Designing a minibinder against a bacterial bifunctional nuclease family protein

The binder covers a surface of this bacterial bifunctional nuclease family protein made of a few strands, a neighbouring helix and a helical stretch near the C-terminus. The surface mixes hydrophobic side chains with charged ones.

The target sequence is MHKVIVMGITFDSTNNSPVVILKDANNERILPIWIGPFEANSILMELEGIKTPRPMTHDLAKRIIHSLGAKVESVIINDIKDNTFYAQINLVTDGSTTAIDSRPSDAIAIAIRTSSPIYVADHVIAIGHITKDNQETKERVKEFINQLKPEDFINAEDDK

The starting binder, 67 residues in three helices, is DEKEEAFRFYLRAYERARRALARATDGEDRERAERRLRKASAVLFIIKLGDDELIELLLENYRRFVQ

A model of the two together, with the target as the first chain:
């Protein structure tokens, strides 16, 4: 298994979809995982330390886990089938462990909120990883950059 | 020096989007701030990757955006 770090959220211009970027802690391999916009927002808010007036779903999930006396031991991105990634959340209580099937986006969102390690199975990173030399992925990033507009960064309300 | 100026431009956009999100009082303002935050965050992440060609494209955008 490979320990990974969440590097951030980016956009795939081809699918107009958010992508969470995981990096192997010990090398330059990068695993992109396409996720939904609500889950991407949840991950981004926690990565940036932004608190919301209402708890997000993943905040509630953390509270439920802890209120039952469990802790998140780890999260594993444990499979890929038909271009779909699968994850499990490993919970521990006194004397026992439980693995909960989860979407990668939900598992990652919970892991960062609980400061829990994220792992990727060997076959998943072998199939799904990219290197910085992957030309197809680089072309997708170029298209995202080419679609950026001034109004994405500037507006009249911010021009004081 | 131009790379640093562009980085600061995108960083300021990120910080403004964070503040706008924290202050948002309705759904339209919130959604707009979230979109801007996601795009600014993605740009800063691309800069962290360190690919010279991608960074040059971001500089070209910066030049167009501040003209």
């Amino acid at each position: 298994m490979h320990k990974v770090i969440v590097m951030g959220i980016t956009f795939d211009s081809t699918n107009n979809s958010p992508v969470v970027i995981l990096k192997d802690a010990n090398n330059e391999r990068i695993l992109p995982i396409w996720i939904g916009p609500f889950e991407a927002n949840s991950i981004l808010m926690e990565l940036e330390g932004i608190k919301t007036p209402r708890p997000m779903t993943h905040d509630l999930a953390k509270r439920i886990i802890h209120s039952l006396g469990a802790k998140v031991e780890s999260v594993i991105i444990n499979d890929i089938k038909d271009n779909t990634f699968y994850a499990q959340i490993n919970l521990v209580t006194d004397g026992s462990t439980t693995a909960i099937d989860s979407r990668p986006s939900d598992a990652i969102a919970i892991a960062i909120r609980t400061s829990s390690p994220i792992y990727v199975a060997d076959h998943v990173i072998a199939i799904g990883h990219i290197t910085k030399d992957n030309q197809e992925t680089k072309e997708r990033v170029k298209e995202f950059i080419n679609q950026l507009k001034p109004e994405d960064f500037i507006n009249a309300e911010d021009d004081k | 020096d131009e790379k640093e100026e562009a980085f600061r431009f995108y960083l300021r956009a990120y910080e403004r989007a964070r503040r706008a999100l924290a202050r948002a009082t309705d759904g339209e303002d919130r959604e707009r701030a979230e979109r801007r935050l996601r795009k600014a965050s993605a740009v800063l992440f691309i800069i962290k990757l360190g690919d010279d060609e991608l960074i040059e494209l971001l500089l070209e955008n910066y030049r167009r955006f501040v003209q």

All structures and binding outcomes here are predictions from a computer model, with nothing measured. Each design is made from, and compared with, the best one so far, called the reference.

1. Binder helix 2 takes two changes, arginine 38 to leucine and lysine 39 to leucine. Computed binding goes up. Leu38 trades the target's Phe11 and Leu44 for its Pro18, while Leu39 gives up a salt bridge to target Asp152 but reaches Phe144. Covering this hydrophobic patch probably outweighs the lost charge pair, and both leucines enter the reference.

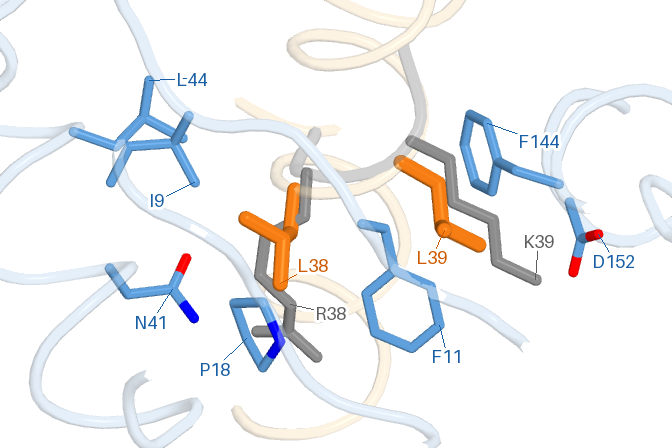
Binder changes arginine 38 to leucine and lysine 39 to leucine, with old side chains gray, new ones orange, and target residues including Pro18, Phe144 and Asp152 blue. Dashes in these pictures mark polar contacts in a single prediction; only those that persist from model to model count as bonds in the text.

2. This design changes glutamate 34 to isoleucine, leucine 57 to alanine, asparagine 61 to glutamate and phenylalanine 65 to alanine. Computed binding holds about level. Ile34 finds the target's Pro37 and Phe38, but Glu61 loses a backbone hydrogen bond to target Ile145, and both alanines cover less surface. Gains and losses may cancel; the reference stays.

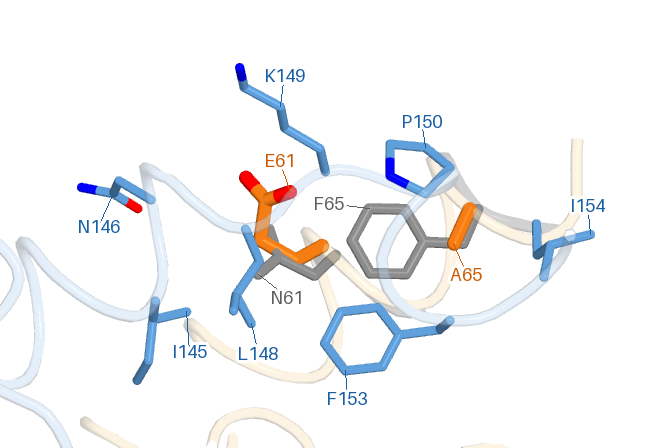
Asparagine 61 to glutamate and phenylalanine 65 to alanine, near target Ile145, Pro150 and Phe153.

3. Next come phenylalanine 9 to methionine, alanine 13 to tyrosine, arginine 35 to histidine and leucine 58 to phenylalanine. The set is predicted to diminish binding sharply and is dropped. The model cannot place this binder reliably, so new contacts are unknown. Binder Ala13 sits against target Phe153, where a tyrosine may simply lack room.

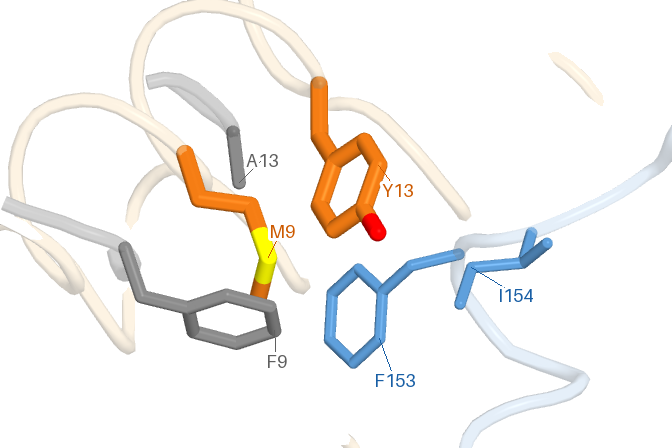
Phenylalanine 9 to methionine and alanine 13 to tyrosine, beside target Phe153 and Ile154.

4. Each helix takes one change: tyrosine 14 to lysine, glutamate 34 to methionine and leucine 54 to aspartate. The design is more likely to bind, by the model. Lys14 forms a salt bridge with target Glu48, which the tyrosine only grazed. Met34 keeps target Asn41 and spreads onto Pro37 and Phe38, while Asp54 touches less than the leucine did. Charge pairing and wider packing plausibly drive the gain, and all three changes carry forward.

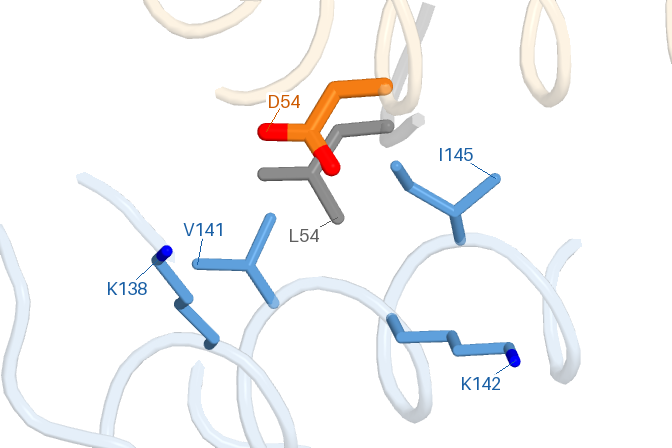
Leucine 54 to aspartate, near target Lys138, Val141, Lys142 and Ile145.

5. The changes are valine 43 to isoleucine, leucine 58 to glutamate and phenylalanine 65 to leucine. Computed binding goes down steeply, leaving no dependable model of the complex. In the reference, which stands, Val43 meets the target's Phe144 and Phe153, Leu58 its Ile145, and Phe65 the stretch from its Leu148 to Phe153. Crowding or a charge among these hydrophobic contacts could be responsible.

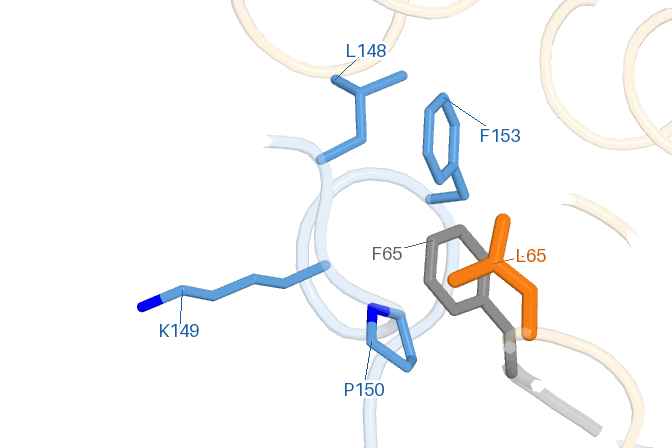
Phenylalanine 65 to leucine, beside target Leu148, Lys149, Pro150 and Phe153.

6. Here we have arginine 16 to valine, arginine 35 to tyrosine and arginine 36 to glutamate. Together they are predicted to diminish binding. The arginines donated hydrogen bonds to the target's Phe153 backbone, Asn16 and Glu151 backbone, respectively. All three bonds vanish, though Glu36 makes one to target Asn155. Removing positive charge near the target's acidic tail probably costs something too, and the arginines stay.

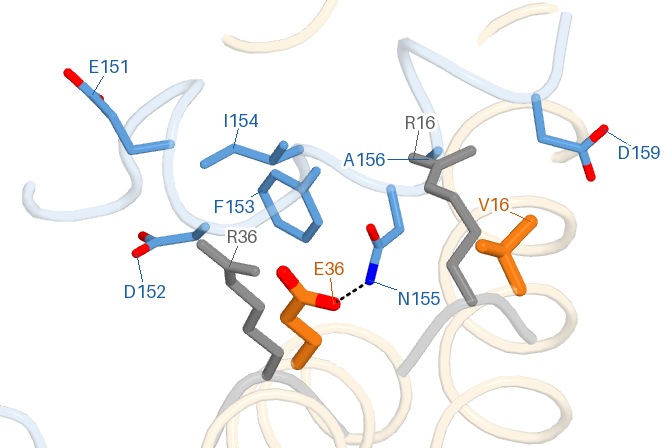
Arginine 16 to valine and arginine 36 to glutamate, near target Glu151, Phe153 and Asn155.

7. This design combines lysine 14 to glutamate, leucine 21 to methionine, leucine 38 to isoleucine and aspartate 54 to serine. It is far less likely to bind, by the model, and is set aside. Its placement is too uncertain to read contacts from. Glu14 would face target Glu48 with a like charge, and branched Ile38 may fit poorly by target Pro18, but neither is tested alone.

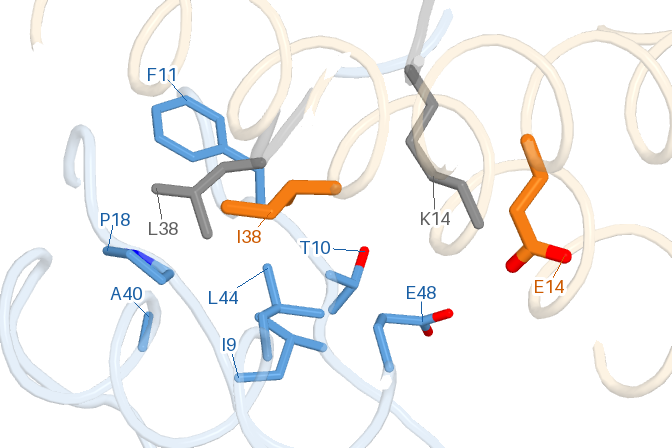
Lysine 14 to glutamate and leucine 38 to isoleucine, with target Glu48, Pro18 and Leu44.

8. Helix 2 receives alanine 42 to glycine and phenylalanine 45 to methionine. Computed binding goes down, so the reference remains. Gly42 makes a backbone hydrogen bond to target Thr10 but loses the alanine's packing against Thr10 and Phe144, and glycine tends to loosen helices. Binder Met45 still reaches the target's Met7, Gly8 and Ile21, though perhaps less snugly than a flat ring.

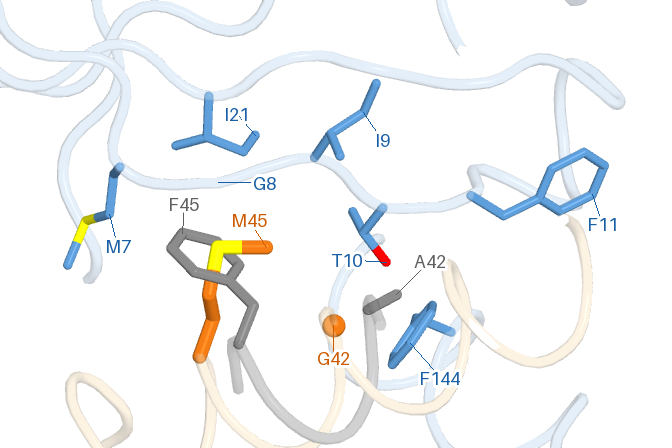
Alanine 42 to glycine and phenylalanine 45 to methionine, against target Met7, Thr10, Ile21 and Phe144.

9. The next set is tyrosine 10 to phenylalanine, arginine 30 to histidine and leucine 49 to tyrosine. It is predicted to boost binding. Phe10 keeps the contact with target Phe153, while His30 and Tyr49 settle against the target's Phe38 and Met7, which their predecessors hardly reached. Binder Arg18 also gains a salt bridge to target Glu48. Rings seem to fill out the edges of the site, and this becomes the reference.

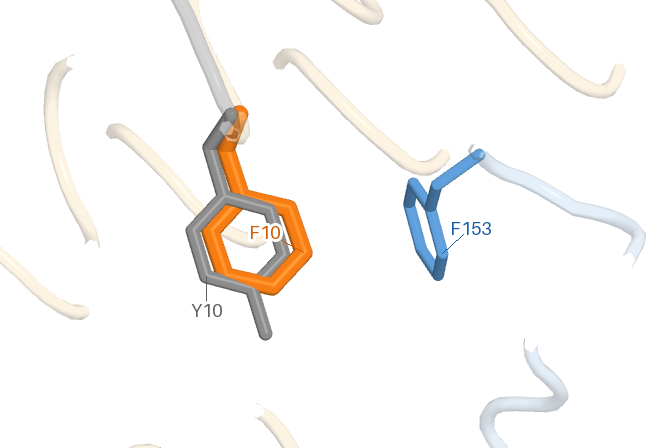
Tyrosine 10 to phenylalanine, beside target Phe153.

10. Now come leucine 21 to tyrosine, isoleucine 46 to leucine, aspartate 54 to phenylalanine and phenylalanine 65 to isoleucine. Computed binding goes down markedly, and none is kept. The first three all add contacts, but Ile65 lets go of the target's Leu148 and Lys149, and binder Arg18 loses its salt bridge to target Glu48. Extra contacts do not guarantee a better fit.

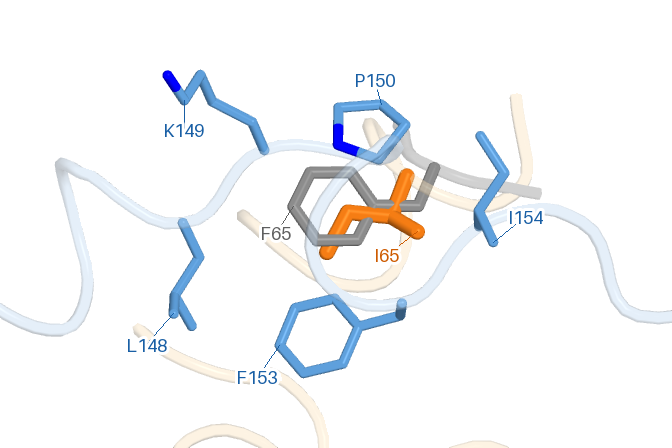
Phenylalanine 65 to isoleucine, near target Leu148, Lys149, Pro150 and Phe153.

11. This design pairs phenylalanine 45 to methionine with phenylalanine 65 to tryptophan. By the model, it is much less likely to bind. Trp65 touches the same target residues as the phenylalanine, whereas binder Met45 loses the target's Met7 and Ile21. Thinner coverage of the strands is the likelier cause, and the reference holds.

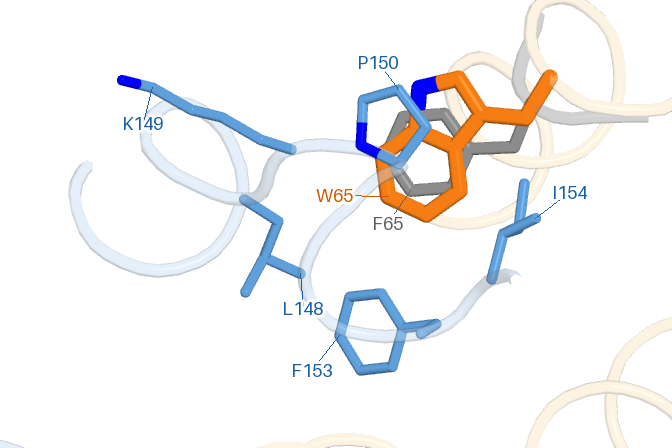
Phenylalanine 65 to tryptophan, near target Leu148, Pro150 and Phe153.

12. The changes are arginine 18 to glutamine and histidine 30 to tyrosine. Computed binding goes down, and both are discarded. Tyr30 still rests on target Phe38. The shorter, neutral Gln18 keeps target Ile50 but loses the hydrogen bond to Asn41 and the salt bridge to Glu48, which probably explains the drop.

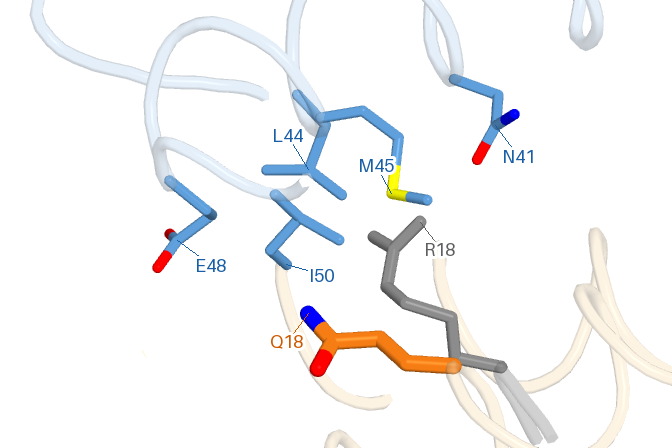
Arginine 18 to glutamine, with target Asn41, Glu48 and Ile50.

13. Leucine 21 to phenylalanine joins phenylalanine 45 to methionine and phenylalanine 65 to tryptophan. The trio is predicted to diminish binding greatly. Phe21 adds packing on the target's Asn41 and Met45, and Trp65 keeps the old contacts, but the binder's Met45 touches only target Gly8. The added ring evidently offers no rescue, and the reference is unchanged.

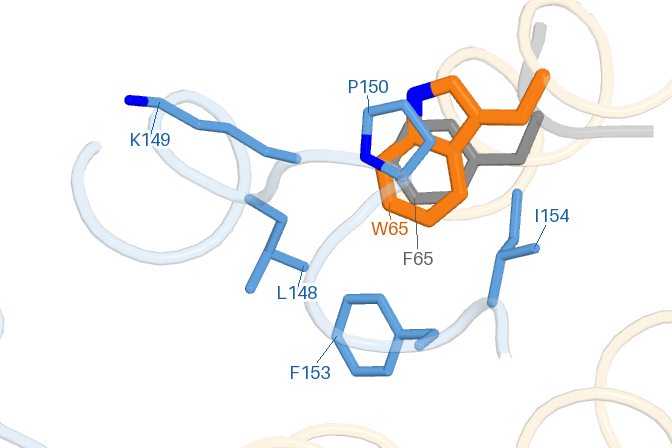
Phenylalanine 65 to tryptophan, beside target Lys149, Pro150 and Phe153.

14. Helix 1 takes lysine 14 to histidine and arginine 23 to tryptophan. The design is less likely to bind, by the model. Lys14's salt bridge to target Glu48 disappears, as does Arg23's to target Asp158, and neither ring finds a firm replacement contact. Binder Arg18 loses its bridge too. These acidic sites appear to favor positive partners, which the reference retains.

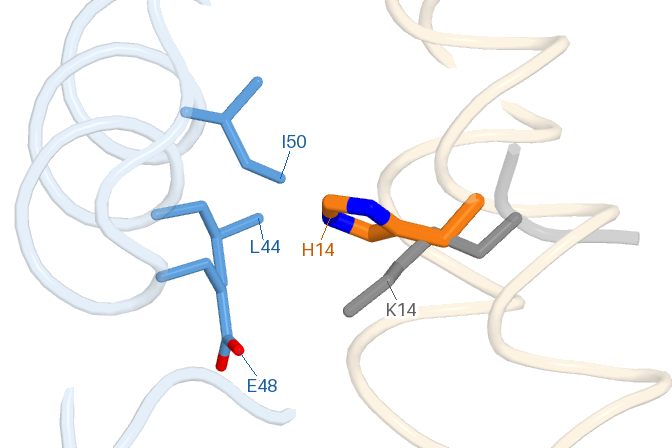
Lysine 14 to histidine, near target Leu44, Glu48 and Ile50.

15. This design has phenylalanine 9 to tryptophan, aspartate 51 to glutamate, leucine 57 to glutamate and phenylalanine 65 to tryptophan. Computed binding goes up, making it the reference. Trp9 extends from target Phe153 to Ile154, and Trp65 keeps the phenylalanine's partners. Glu57 stays on target Ile145 but leaves Lys142, and loop residue Glu51 makes little contact. Broader rings may help, though no change is isolated. That Trp65 is tolerated here casts further suspicion on methionine at binder position 45.

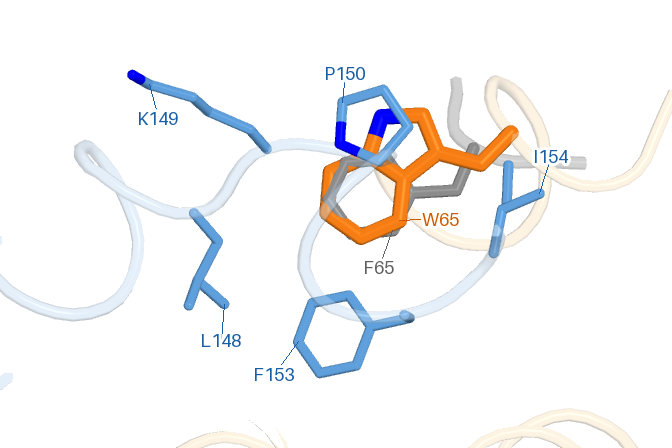
Phenylalanine 65 to tryptophan, with target Leu148, Pro150, Phe153 and Ile154.

16. Helix 3 takes aspartate 54 to leucine, glutamate 57 to leucine and tryptophan 65 to phenylalanine. These returns to starting residues are predicted to diminish binding. The leucines touch more of the target, including Lys142, and Phe65 keeps the same partners, so local contacts explain little. Acids may better suit the nearby target lysines, and binder Arg18 loses its bonds to target Asn41 and Glu48. The reference stays.

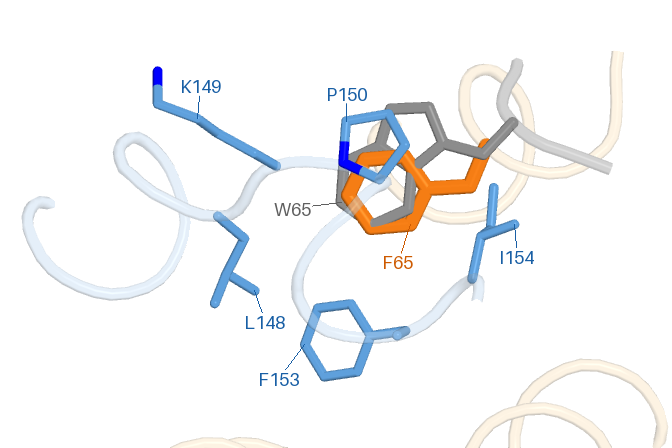
Tryptophan 65 to phenylalanine, beside target Leu148, Lys149, Pro150 and Phe153.

Design 15 is the best overall, carrying the changes from designs 1, 4, 9 and 15. Its computed binding is far above the starting binder's, and its interface is modelled with confidence.

Its sequence is DEKEEAFRWFLRAKERARRALARATDGEDHERAMRRLLLASAVLFIIKYGEDEDIEELLENYRRWVQ

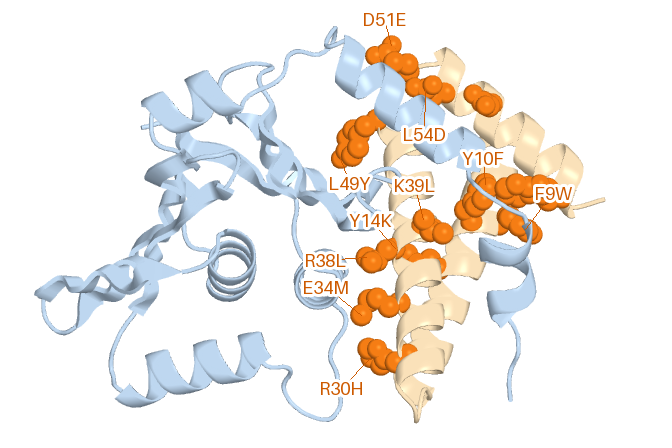
The final complex, with the target pale blue, the binder pale orange and side chains that differ from the start as orange spheres.

What does this target want? Since changes always come in groups, each preference is an inference. The predictions favor a hydrophobic centre on binder helix 2: leucines at 38 and 39 against the target's Phe11, Pro18 and Phe144, compact Ala42 and Val43, and Phe45 across the target's strands. They also favor enclosing target Phe153 with binder rings at 9, 10 and 65 and a small residue at 13, although alanine at 65 is tolerated in one combination. At the edges, binder His30 and Met34 cover target Phe38, Tyr49 covers target Met7, and Leu58 meets target Ile145.

Around that centre, the predictions favor matching charges: binder Lys14 and Arg18 by target Glu48, arginines toward the target's acidic tail, and acids at binder positions 53, 54 and 57 near target Lys142. They argue against methionine at binder position 45 and against removing the positive charges facing target Glu48, and suggest caution with glycine at binder position 42, bulk at 13 or charge at 58.